Engineer: The target is protein-disulfide reductase from Bursaphelenchus, possibly just one domain of it: MADLLKTAQLFRNDPKGPKQVASEELRGKVVGLFFAAKWNPTCVDFTDWLKHFYQLANKDKHQFEIVFISRDHSEKDMKEYLGKHGTWLYTPYGCKTVNSLFNRYTLKQIPQLMIVQKGGTPVVDDAIDVINDPKVDAPGLVAKWKNLTTE

The starting binder is a 91-residue minibinder: MSKEFEKYKELLLELYNEIKKIASLEDEEKLKEYLRENEEKIKKVKEFLKKEYPKELKKFKEDKKIFGFPDELFWAAFIITFMRKYLAKEQ

Predicted complex (target, then binder):
Amino acid sequence: MADLLKTAQLFRNDPKGPKQVASEELRGKVVGLFFAAKWNPTCVDFTDWLKHFYQLANKDKHQFEIVFISRDHSEKDMKEYLGKHGTWLYTPYGCKTVNSLFNRYTLKQIPQLMIVQKGGTPVVDDAIDVINDPKVDAPGLVAKWKNLTTE
Amino acid sequence: MSKEFEKYKELLLELYNEIKKIASLEDEEKLKEYLRENEEKIKKVKEFLKKEYPKELKKFKEDKKIFGFPDELFWAAFIITFMRKYLAKEQ
Repeated sequence: MADLLKTAQLFRNDPKGPKQVASEELRGKVVGLFFAAKWNPTCVDFTDWLKHFYQLANKDKHQFEIVFISRDHSEKDMKEYLGKHGTWLYTPYGCKTVNSLFNRYTLKQIPQLMIVQKGGTPVVDDAIDVINDPKVDAPGLVAKWKNLTTE
Repeated sequence: MSKEFEKYKELLLELYNEIKKIASLEDEEKLKEYLRENEEKIKKVKEFLKKEYPKELKKFKEDKKIFGFPDELFWAAFIITFMRKYLAKEQ
């Protein structure tokens, strides 16, 4: 993950305002790339559940990190959407990192939550359905994803 | 679920499935077009949901106030959330 996002600007969605973080914050964590937009009704519904999942998965240790990549039509819309997000990371609106990720991955839909290895290879192409399961064991699922990473 | 839900269940399920399908294509204009083309179906379920599920609607409106949806997208979002919760309870 550090390699894929090595030169990226990353911000934590902190209630007290955005806090820039180094890509080294991703080391040792299972990382999900979250492609979504405020205008999409399914994204809005999923985001509430993802916030819950994120809290449960990280209850004992911060082992799962999300990087939100906005598909919103404006920075204003992205920032409004962040108001409903958890305290995970995001990339600046329309930055070079967003373009690079879009070129690297063939995105099939939004919302999409892609679980990636250090080098950026997906171990789970889209985790939406498994996270939306009301019976999901969040720490157990993240541990399963961790075991799929070999790098 | 209200007594009237069974009358609207199939229509709500149709809308839920189609909205999810079209929204997943990452094309907001196609979603808006579907909603406009199905305005009468949306109006019918809107009136039903307002009448029979006002507490759920009030909570959703408060939770999603910041999103500033135009009316049709707001109702698309409420239908998605309402039906997902129903289907989760069914199994």

Analyst: All structures and outcomes here come from a computational model, so they are plausible predictions that no measurement has verified.

Engineer: What does p.Ile66Tyr/p.Ala77Tyr do, in a binder loop and helix 4 respectively?

Analyst: The mutant is predicted to bind far better and becomes the baseline. Ala77 touched only the target's Pro41. Tyr77 keeps that contact, reaches Val44 and hydrogen-bonds to the target backbone at Lys38 and Trp39. Tyr66, meanwhile, gives up isoleucine's contact with the target's Lys84. Tyr77 is the likelier source of the gain, offering both a broad ring and a polar tip, though the changes come together.

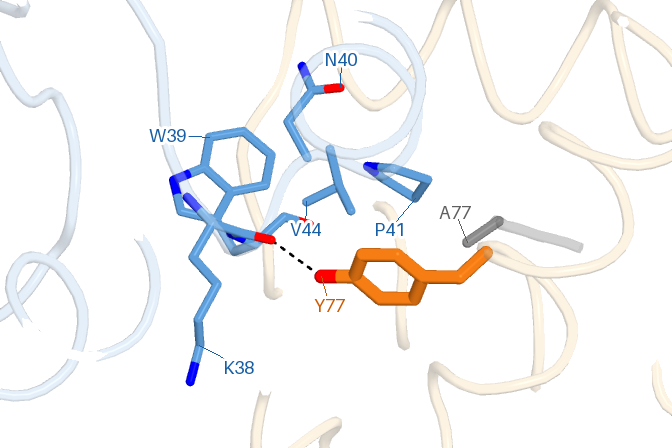
Position 77 in p.Ala77Tyr near target Lys38, Trp39, Pro41 and Val44, with the old side chain gray, the new one orange and target residues blue. The close-ups each come from a single predicted structure, whose polar contacts are dashed; the text follows the consensus of the predictions, so the two can differ.

Engineer: What about p.Phe67Trp/p.Arg84Lys, in the same loop and helix?

Analyst: The predicted effect is strongly negative, and the model cannot place the binder reliably. In the baseline, Phe67 nestles among the target's Lys38, Val44, Tyr81 and Lys84, while the binder's Arg84 forms a salt bridge with target Asp45. Tryptophan may be too bulky, or lysine a poorer partner, but neither is isolated.

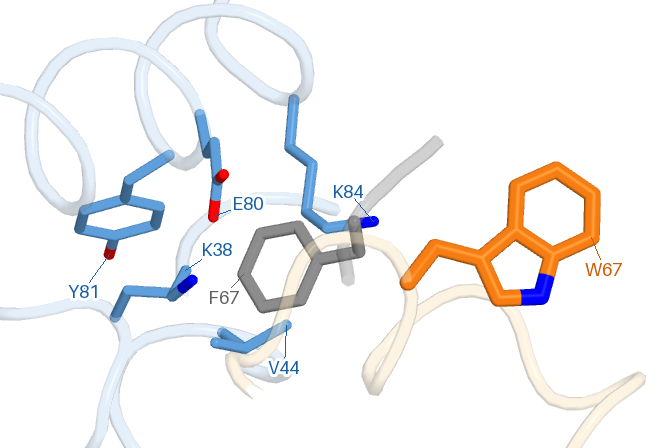
The p.Phe67Trp change, with target Lys38, Val44, Tyr81 and Lys84.

Engineer: And p.Tyr66Gly/p.Ile80Val, which shrinks a side chain in the loop and another in helix 4?

Analyst: Predicted affinity is higher, so both changes carry forward. Val80 lies against the target's Pro41 and Asp45 just as isoleucine did, and neither residue at 66 holds a lasting contact. Elsewhere, the binder's Ile19 now meets Pro41, and Tyr77 rests against target Trp39. Less bulk may let the binder settle more snugly.

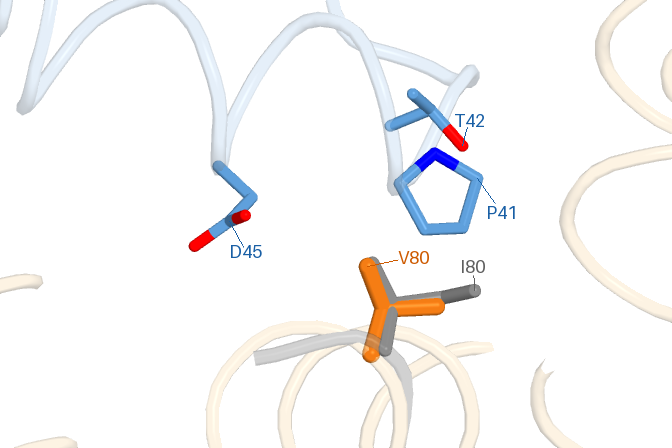
The p.Ile80Val change, with target Pro41, Thr42 and Asp45.

Engineer: How does p.Glu26Met/p.Leu73Thr/p.Leu87Lys fare? Position 26 is in the loop after helix 1, and the others are in helix 4.

Analyst: It is predicted to be advantageous and becomes the baseline. Glu26 only grazed the target's Trp39, whereas Met26 lies along the target loop of Lys108, Gln109 and Ile110. The binder's Ser24 also gains a backbone-to-backbone hydrogen bond with Ile110. Thr73 and Lys87 have no persistent contacts, so I suspect the flexible, nonpolar methionine matters most.

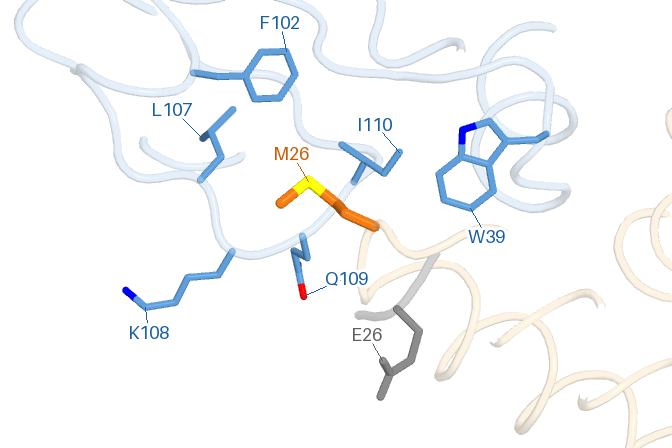
The p.Glu26Met change near target Trp39, Lys108, Gln109 and Ile110, with the old binder laid onto the new pose.

Engineer: What happens with p.Lys64Arg/p.Gly66Leu/p.Pro70Glu, in helix 3 and the following loop?

Analyst: That mutant is predicted to bind worse, so the baseline stays. Arg64 keeps lysine's salt bridge to target Asp48 and touches Val44, but brings its positive charge near the target's Lys84. Leu66 merely skims target Glu80, as glycine did, and Glu70 loses proline's contact with target Lys38. Backbone hydrogen bonds from Lys65 to target Lys84 and from Gly68 to Lys38 also disappear. Charge repulsion and a reshaped loop could both contribute.

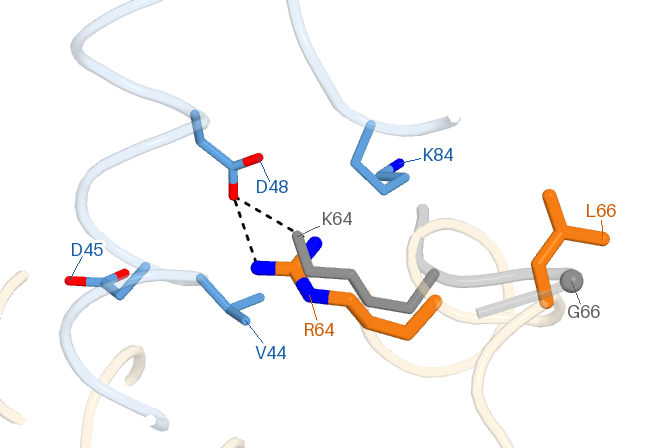
The p.Lys64Arg/p.Gly66Leu changes, with target Val44, Asp48 and Lys84.

Engineer: Suppose the loop and helix 4 take p.Phe67Leu/p.Thr81Ile?

Analyst: Predicted affinity is much lower. Leu67 still touches the target's Lys38 and Lys84 but no longer reaches Val44 or Tyr81, and Gly68 loses its backbone bond. Ile81 sits against target Asp45, where threonine made a hydrogen bond. An underfilled pocket and a carboxylate deprived of a polar partner are both plausible costs.

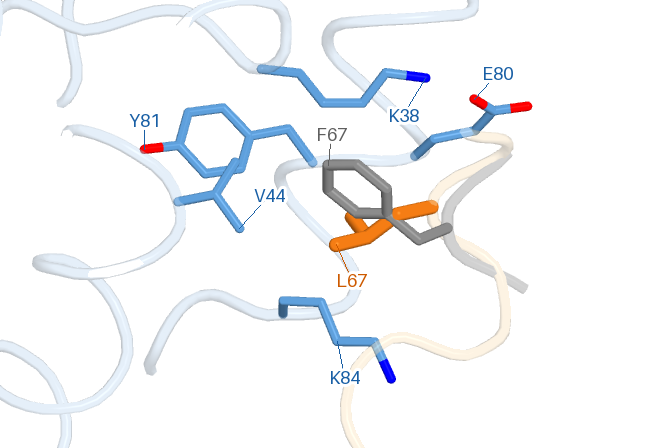
The p.Phe67Leu change, with target Lys38, Val44, Tyr81 and Lys84.

Engineer: What of p.Lys65Leu/p.Phe67Glu, both in that loop?

Analyst: The pair is predicted to be severely damaging. Both positions disengage, losing their backbone bonds to the target's Lys84 and Lys38 along with all of Phe67's ring contacts. The binder's Phe69 now touches those lysines, apparently without compensating. Glutamate might seem a match for them, but this site probably favors a ring against their hydrocarbon stems.

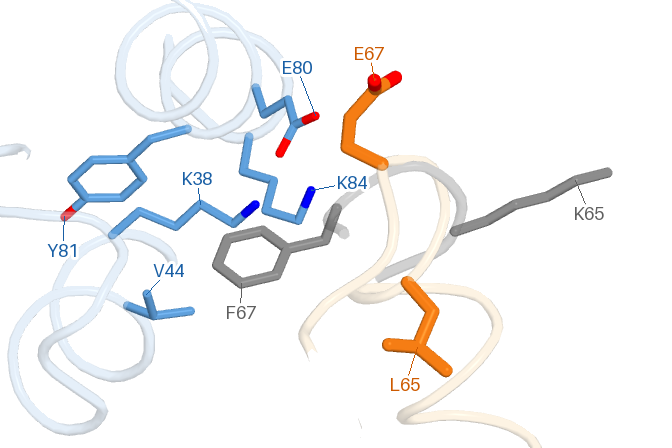
The p.Phe67Glu/p.Lys65Leu changes, with target Lys38, Val44, Tyr81 and Lys84.

Engineer: And p.Asp27Tyr/p.Gly66Lys/p.Tyr77Leu, across both loops and helix 4?

Analyst: By the model, it is far less likely to bind, and no dependable arrangement emerges. Asp27 and Gly66 were only marginally in touch with the target's Trp39 and Glu80. Tyr77 was central, and leucine has no hydroxyl to bond with the target backbone at Lys38 and Trp39. That makes it the leading suspect, though not a proven one.

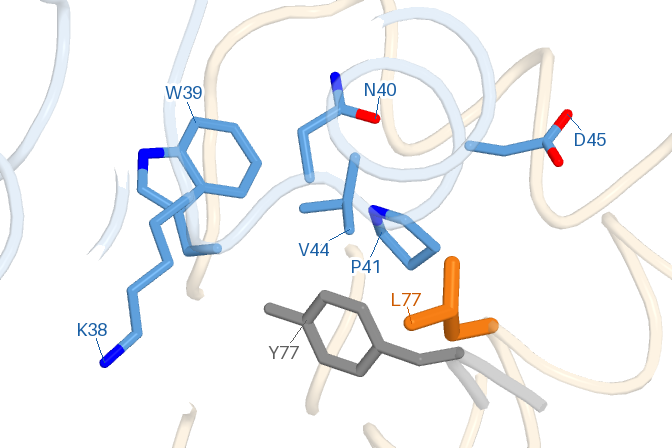
The p.Tyr77Leu change, with target Lys38, Trp39, Pro41 and Val44.

Engineer: What if p.Met26Glu/p.Glu28Met swaps the residues in the first loop and helix 2?

Analyst: It is predicted to bind far worse, with no trustworthy placement. The swap removes the methionine beside target Lys108 to Ile110, and the glutamate that rests against target Trp39 and hydrogen-bonds to His73. Earlier baselines carried Glu26, so losing the polar group at 28 probably adds to the harm.

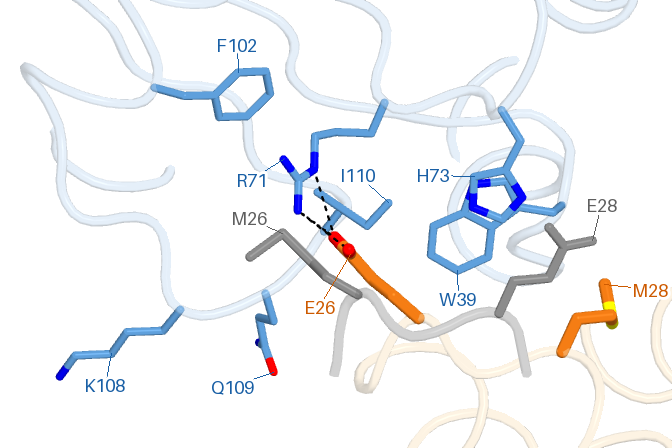
The p.Met26Glu/p.Glu28Met changes, with target Trp39, His73, Lys108, Gln109 and Ile110.

Engineer: How about p.Lys65Leu/p.Gly68Phe, in the loop after helix 3?

Analyst: The predicted effect is negative. Both positions keep their backbone bonds, to the target's Lys84 and Lys38 respectively, but the new side chains add no contacts, and Phe67 loses its own backbone bond to Lys38. Glycine may permit a loop shape that phenylalanine strains.

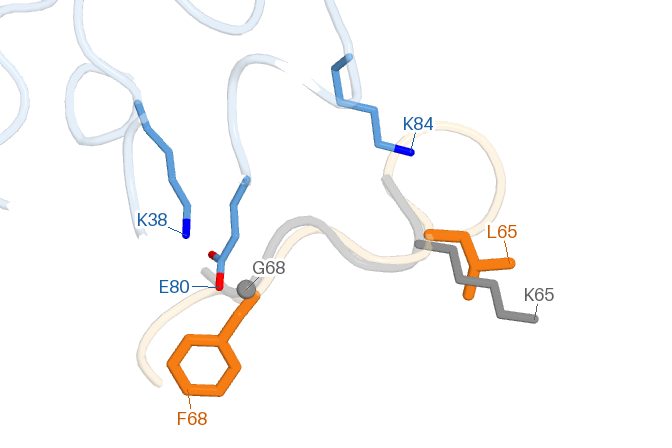
The p.Gly68Phe/p.Lys65Leu changes, with target Lys38, Glu80 and Lys84.

Engineer: What does p.Ala76Arg/p.Val80Thr/p.Arg84Ile do to helix 4?

Analyst: Predicted affinity is far lower, and the model finds no convincing complex. Ala76 sat at the edge of the target's Pro41, where arginine may not fit. Threonine makes position 80 polar beside that same proline, and Ile84 cannot form arginine's salt bridge with target Asp45. Any of these could be responsible.

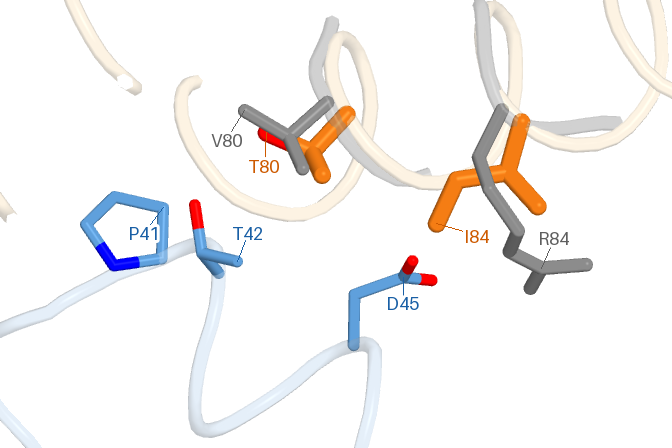
The p.Val80Thr/p.Arg84Ile changes near target Pro41, Thr42 and Asp45, with the mutant laid onto the baseline pose.

Engineer: And p.Asp27Glu/p.Glu28Asp/p.Lys64Gln, in the first loop, helix 2 and helix 3?

Analyst: These are predicted to be very damaging, leaving the binder's position uncertain. Neutral Gln64 cannot keep lysine's salt bridge with target Asp48. The other changes preserve charge but alter reach near the target's Trp39 and His73. Without a reliable structure, I cannot say which matters.

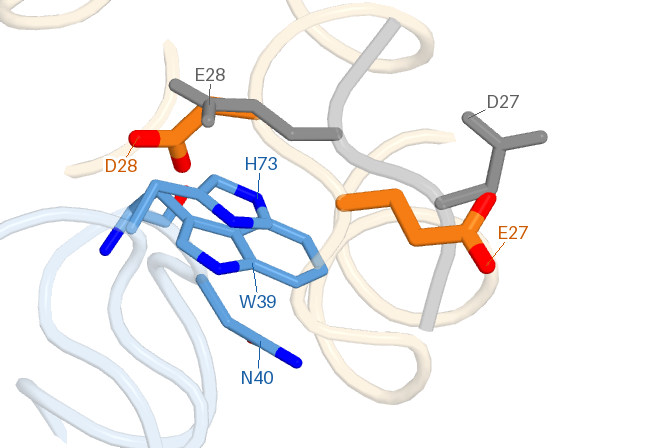
The p.Glu28Asp/p.Asp27Glu changes near target Trp39, Asn40 and His73, with the mutant laid onto the baseline pose.

Engineer: What comes of p.Ala23Thr/p.Met26Tyr, in helix 1 and the adjoining loop?

Analyst: The mutant is less likely to bind, by the model. Thr23 keeps alanine's backbone bond to target Asn40, adds another hydrogen bond there and touches Pro41. But Tyr26 leaves the target's Lys108 to Ile110 stretch and only brushes Trp39. Ser24 loses its bond to Ile110, and Glu28 lets go of target His73. Those losses seem to outweigh the additions.

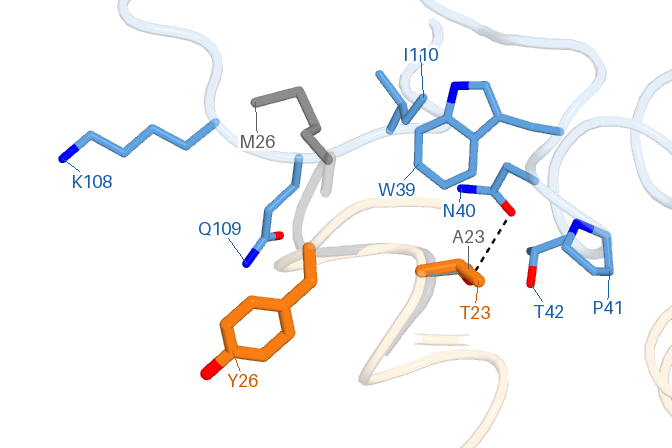
The p.Ala23Thr/p.Met26Tyr changes, with target Trp39, Asn40, Pro41 and Lys108 to Ile110.

Engineer: And p.Lys20Arg/p.Met26Thr, in the same helix and loop?

Analyst: It is predicted to bind worse. Arg20, like lysine, hardly meets the target's Thr42. Thr26 abandons the target loop around Ile110, and the Ser24 and Glu28 hydrogen bonds vanish again. Glutamate, tyrosine and threonine all miss that loop in these backgrounds, suggesting it suits methionine's slender, nonpolar chain.

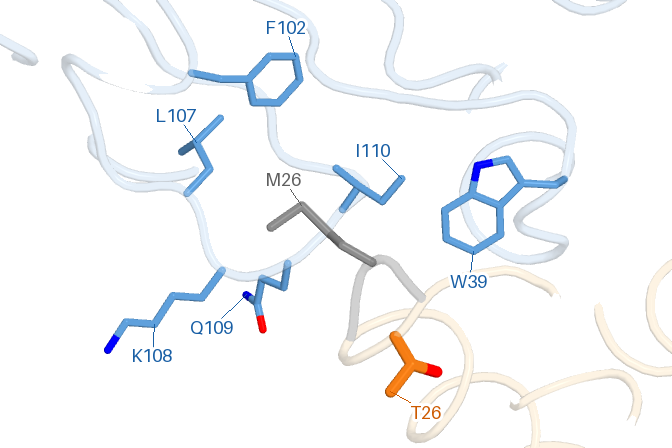
The p.Met26Thr change, with target Trp39, Lys108, Gln109 and Ile110.

Engineer: What about p.Lys20Glu/p.Glu28Arg/p.Arg84Val, in helices 1, 2 and 4?

Analyst: The predicted effect is heavily negative, with no credible docking. Position 20 was peripheral, but Arg28 reverses the charge facing target His73, near the target's Arg71, and Val84 cannot pair with target Asp45. Disrupting those polar partnerships is the likeliest explanation.

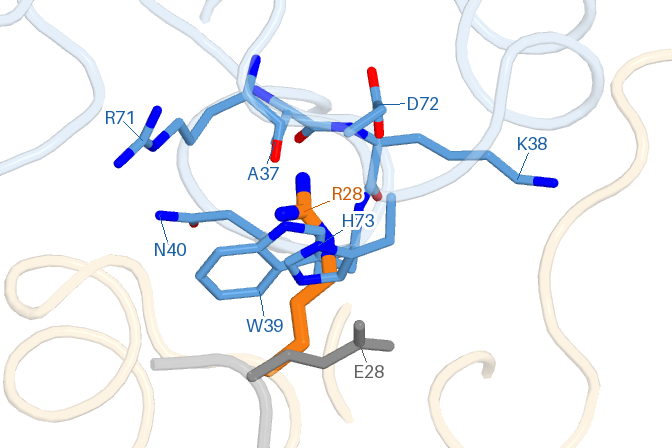
The p.Glu28Arg change near target Trp39, Arg71 and His73, with the mutant laid onto the baseline pose.

Engineer: How does p.Gly66Ile/p.Thr73Leu/p.Val80Ile do, restoring starting residues in the loop and helix 4?

Analyst: Predicted affinity is much lower. The changed positions look much the same: 66 stays marginal, 73 stays disengaged and 80 still meets the target's Pro41 and Asp45. Elsewhere, Ser24 and Lys65 lose their backbone bonds, and the binder's Asp63 gains a salt bridge to target Lys84 but approaches the like-charged Asp48. Extra bulk may shift the binder, though the local contacts don't explain so large a drop.

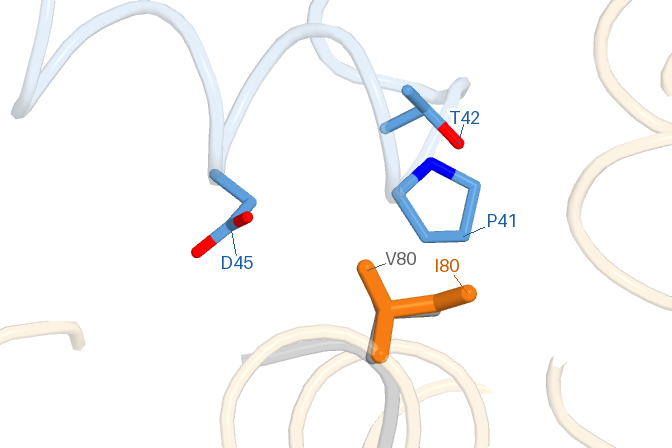
The p.Val80Ile change, with target Pro41, Thr42 and Asp45.

Engineer: And p.Ser24Asn/p.Phe67Tyr/p.Arg84Lys, in helix 1, the second loop and helix 4?

Analyst: The mutant is predicted to bind worse. Asn24 keeps the backbone bond to target Ile110 and adds a hydrogen bond to Asn40. Tyr67 retains phenylalanine's contacts, and the binder's Lys84 keeps the Asp45 salt bridge while reaching target Trp49 and Asn132. Gly68's backbone bond and some of Glu28's contact with His73 are lost, but the contacts don't clearly account for the result. Since lysine can still form that salt bridge, Trp67 looks more suspect in the earlier p.Phe67Trp/p.Arg84Lys mutant.

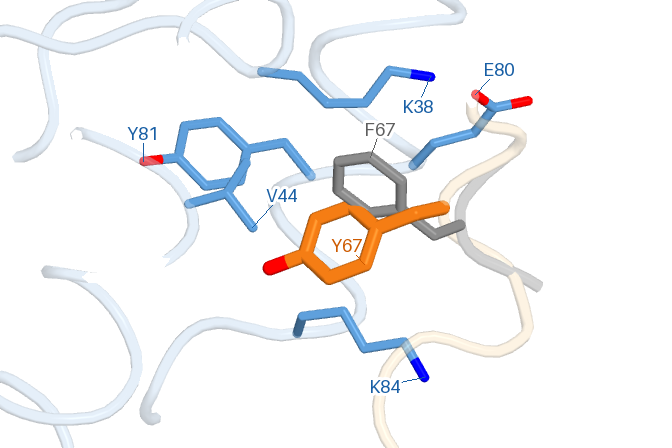
The p.Phe67Tyr change, with target Lys38, Val44, Tyr81 and Lys84.

Engineer: What does p.Glu28Asp/p.Val80Gln do, in helices 2 and 4?

Analyst: It is far less likely to bind, by the model. Asp28 keeps the Trp39 contact and His73 hydrogen bond on the target, though it lies less closely against the histidine. Gln80 still touches target Pro41 and gains a hydrogen bond to Thr42, but leaves Asp45. A long polar side chain may fit poorly in valine's place, although the shortened acid could share the blame.

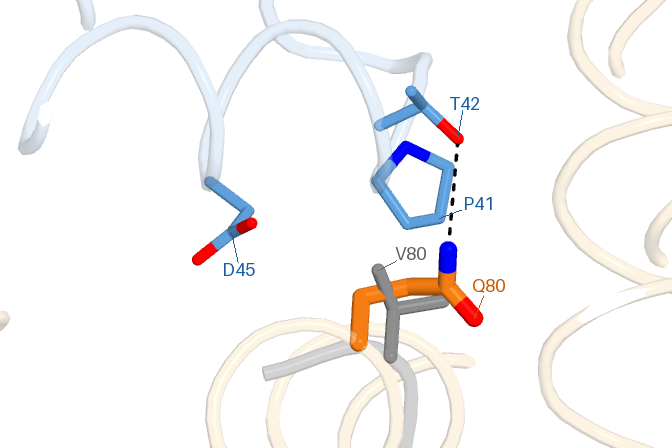
The p.Val80Gln change, with target Pro41, Thr42 and Asp45.

Engineer: Which design comes out best overall?

Analyst: The baseline carrying p.Glu26Met/p.Ile66Gly/p.Leu73Thr/p.Ala77Tyr/p.Ile80Val/p.Leu87Lys, which is predicted to bind far better than the start and has a confidently modelled interface: MSKEFEKYKELLLELYNEIKKIASLMDEEKLKEYLRENEEKIKKVKEFLKKEYPKELKKFKEDKKGFGFPDETFWAYFIVTFMRKYKAKEQ

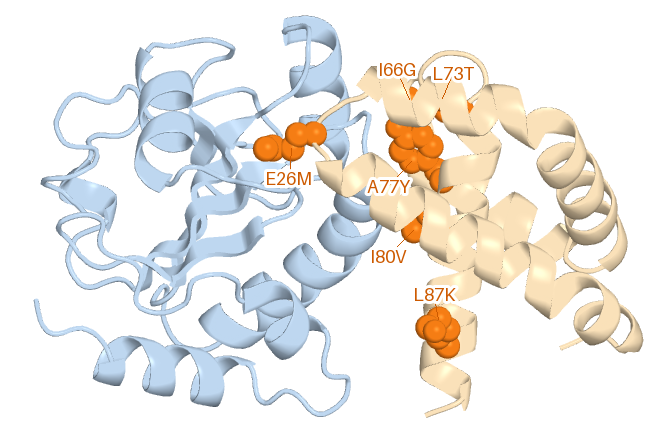
The final complex, with the target pale blue, the binder pale orange and side chains that differ from the start as orange spheres.

Engineer: So what does this target want from a binder?

Analyst: The predictions favor close cover of the target's Lys38 to Val44 stretch. Binder Tyr77 supplies a ring and backbone-seeking hydroxyl, Phe67 fills the site between Lys38, Val44, Tyr81 and Lys84, and compact Val80 joins Ile19 and Leu31 around Pro41. Flexible, nonpolar Met26 extends the interface to the target's Ile110 loop.

Around that core, they favor polar partners on the binder: Thr81 and Arg84 for Asp45, Lys64 for Asp48, and Glu28 for His73. Glycines at 66 and 68 appear to suit a loop that binds largely through its backbone.

The predictions argue against replacing Phe67, Tyr77 or Met26, adding bulk to that loop, making position 80 larger or polar, and removing the charged partners. Most of those changes come in combination, so individual blame remains an inference, and extra contacts alone do not ensure higher predicted affinity.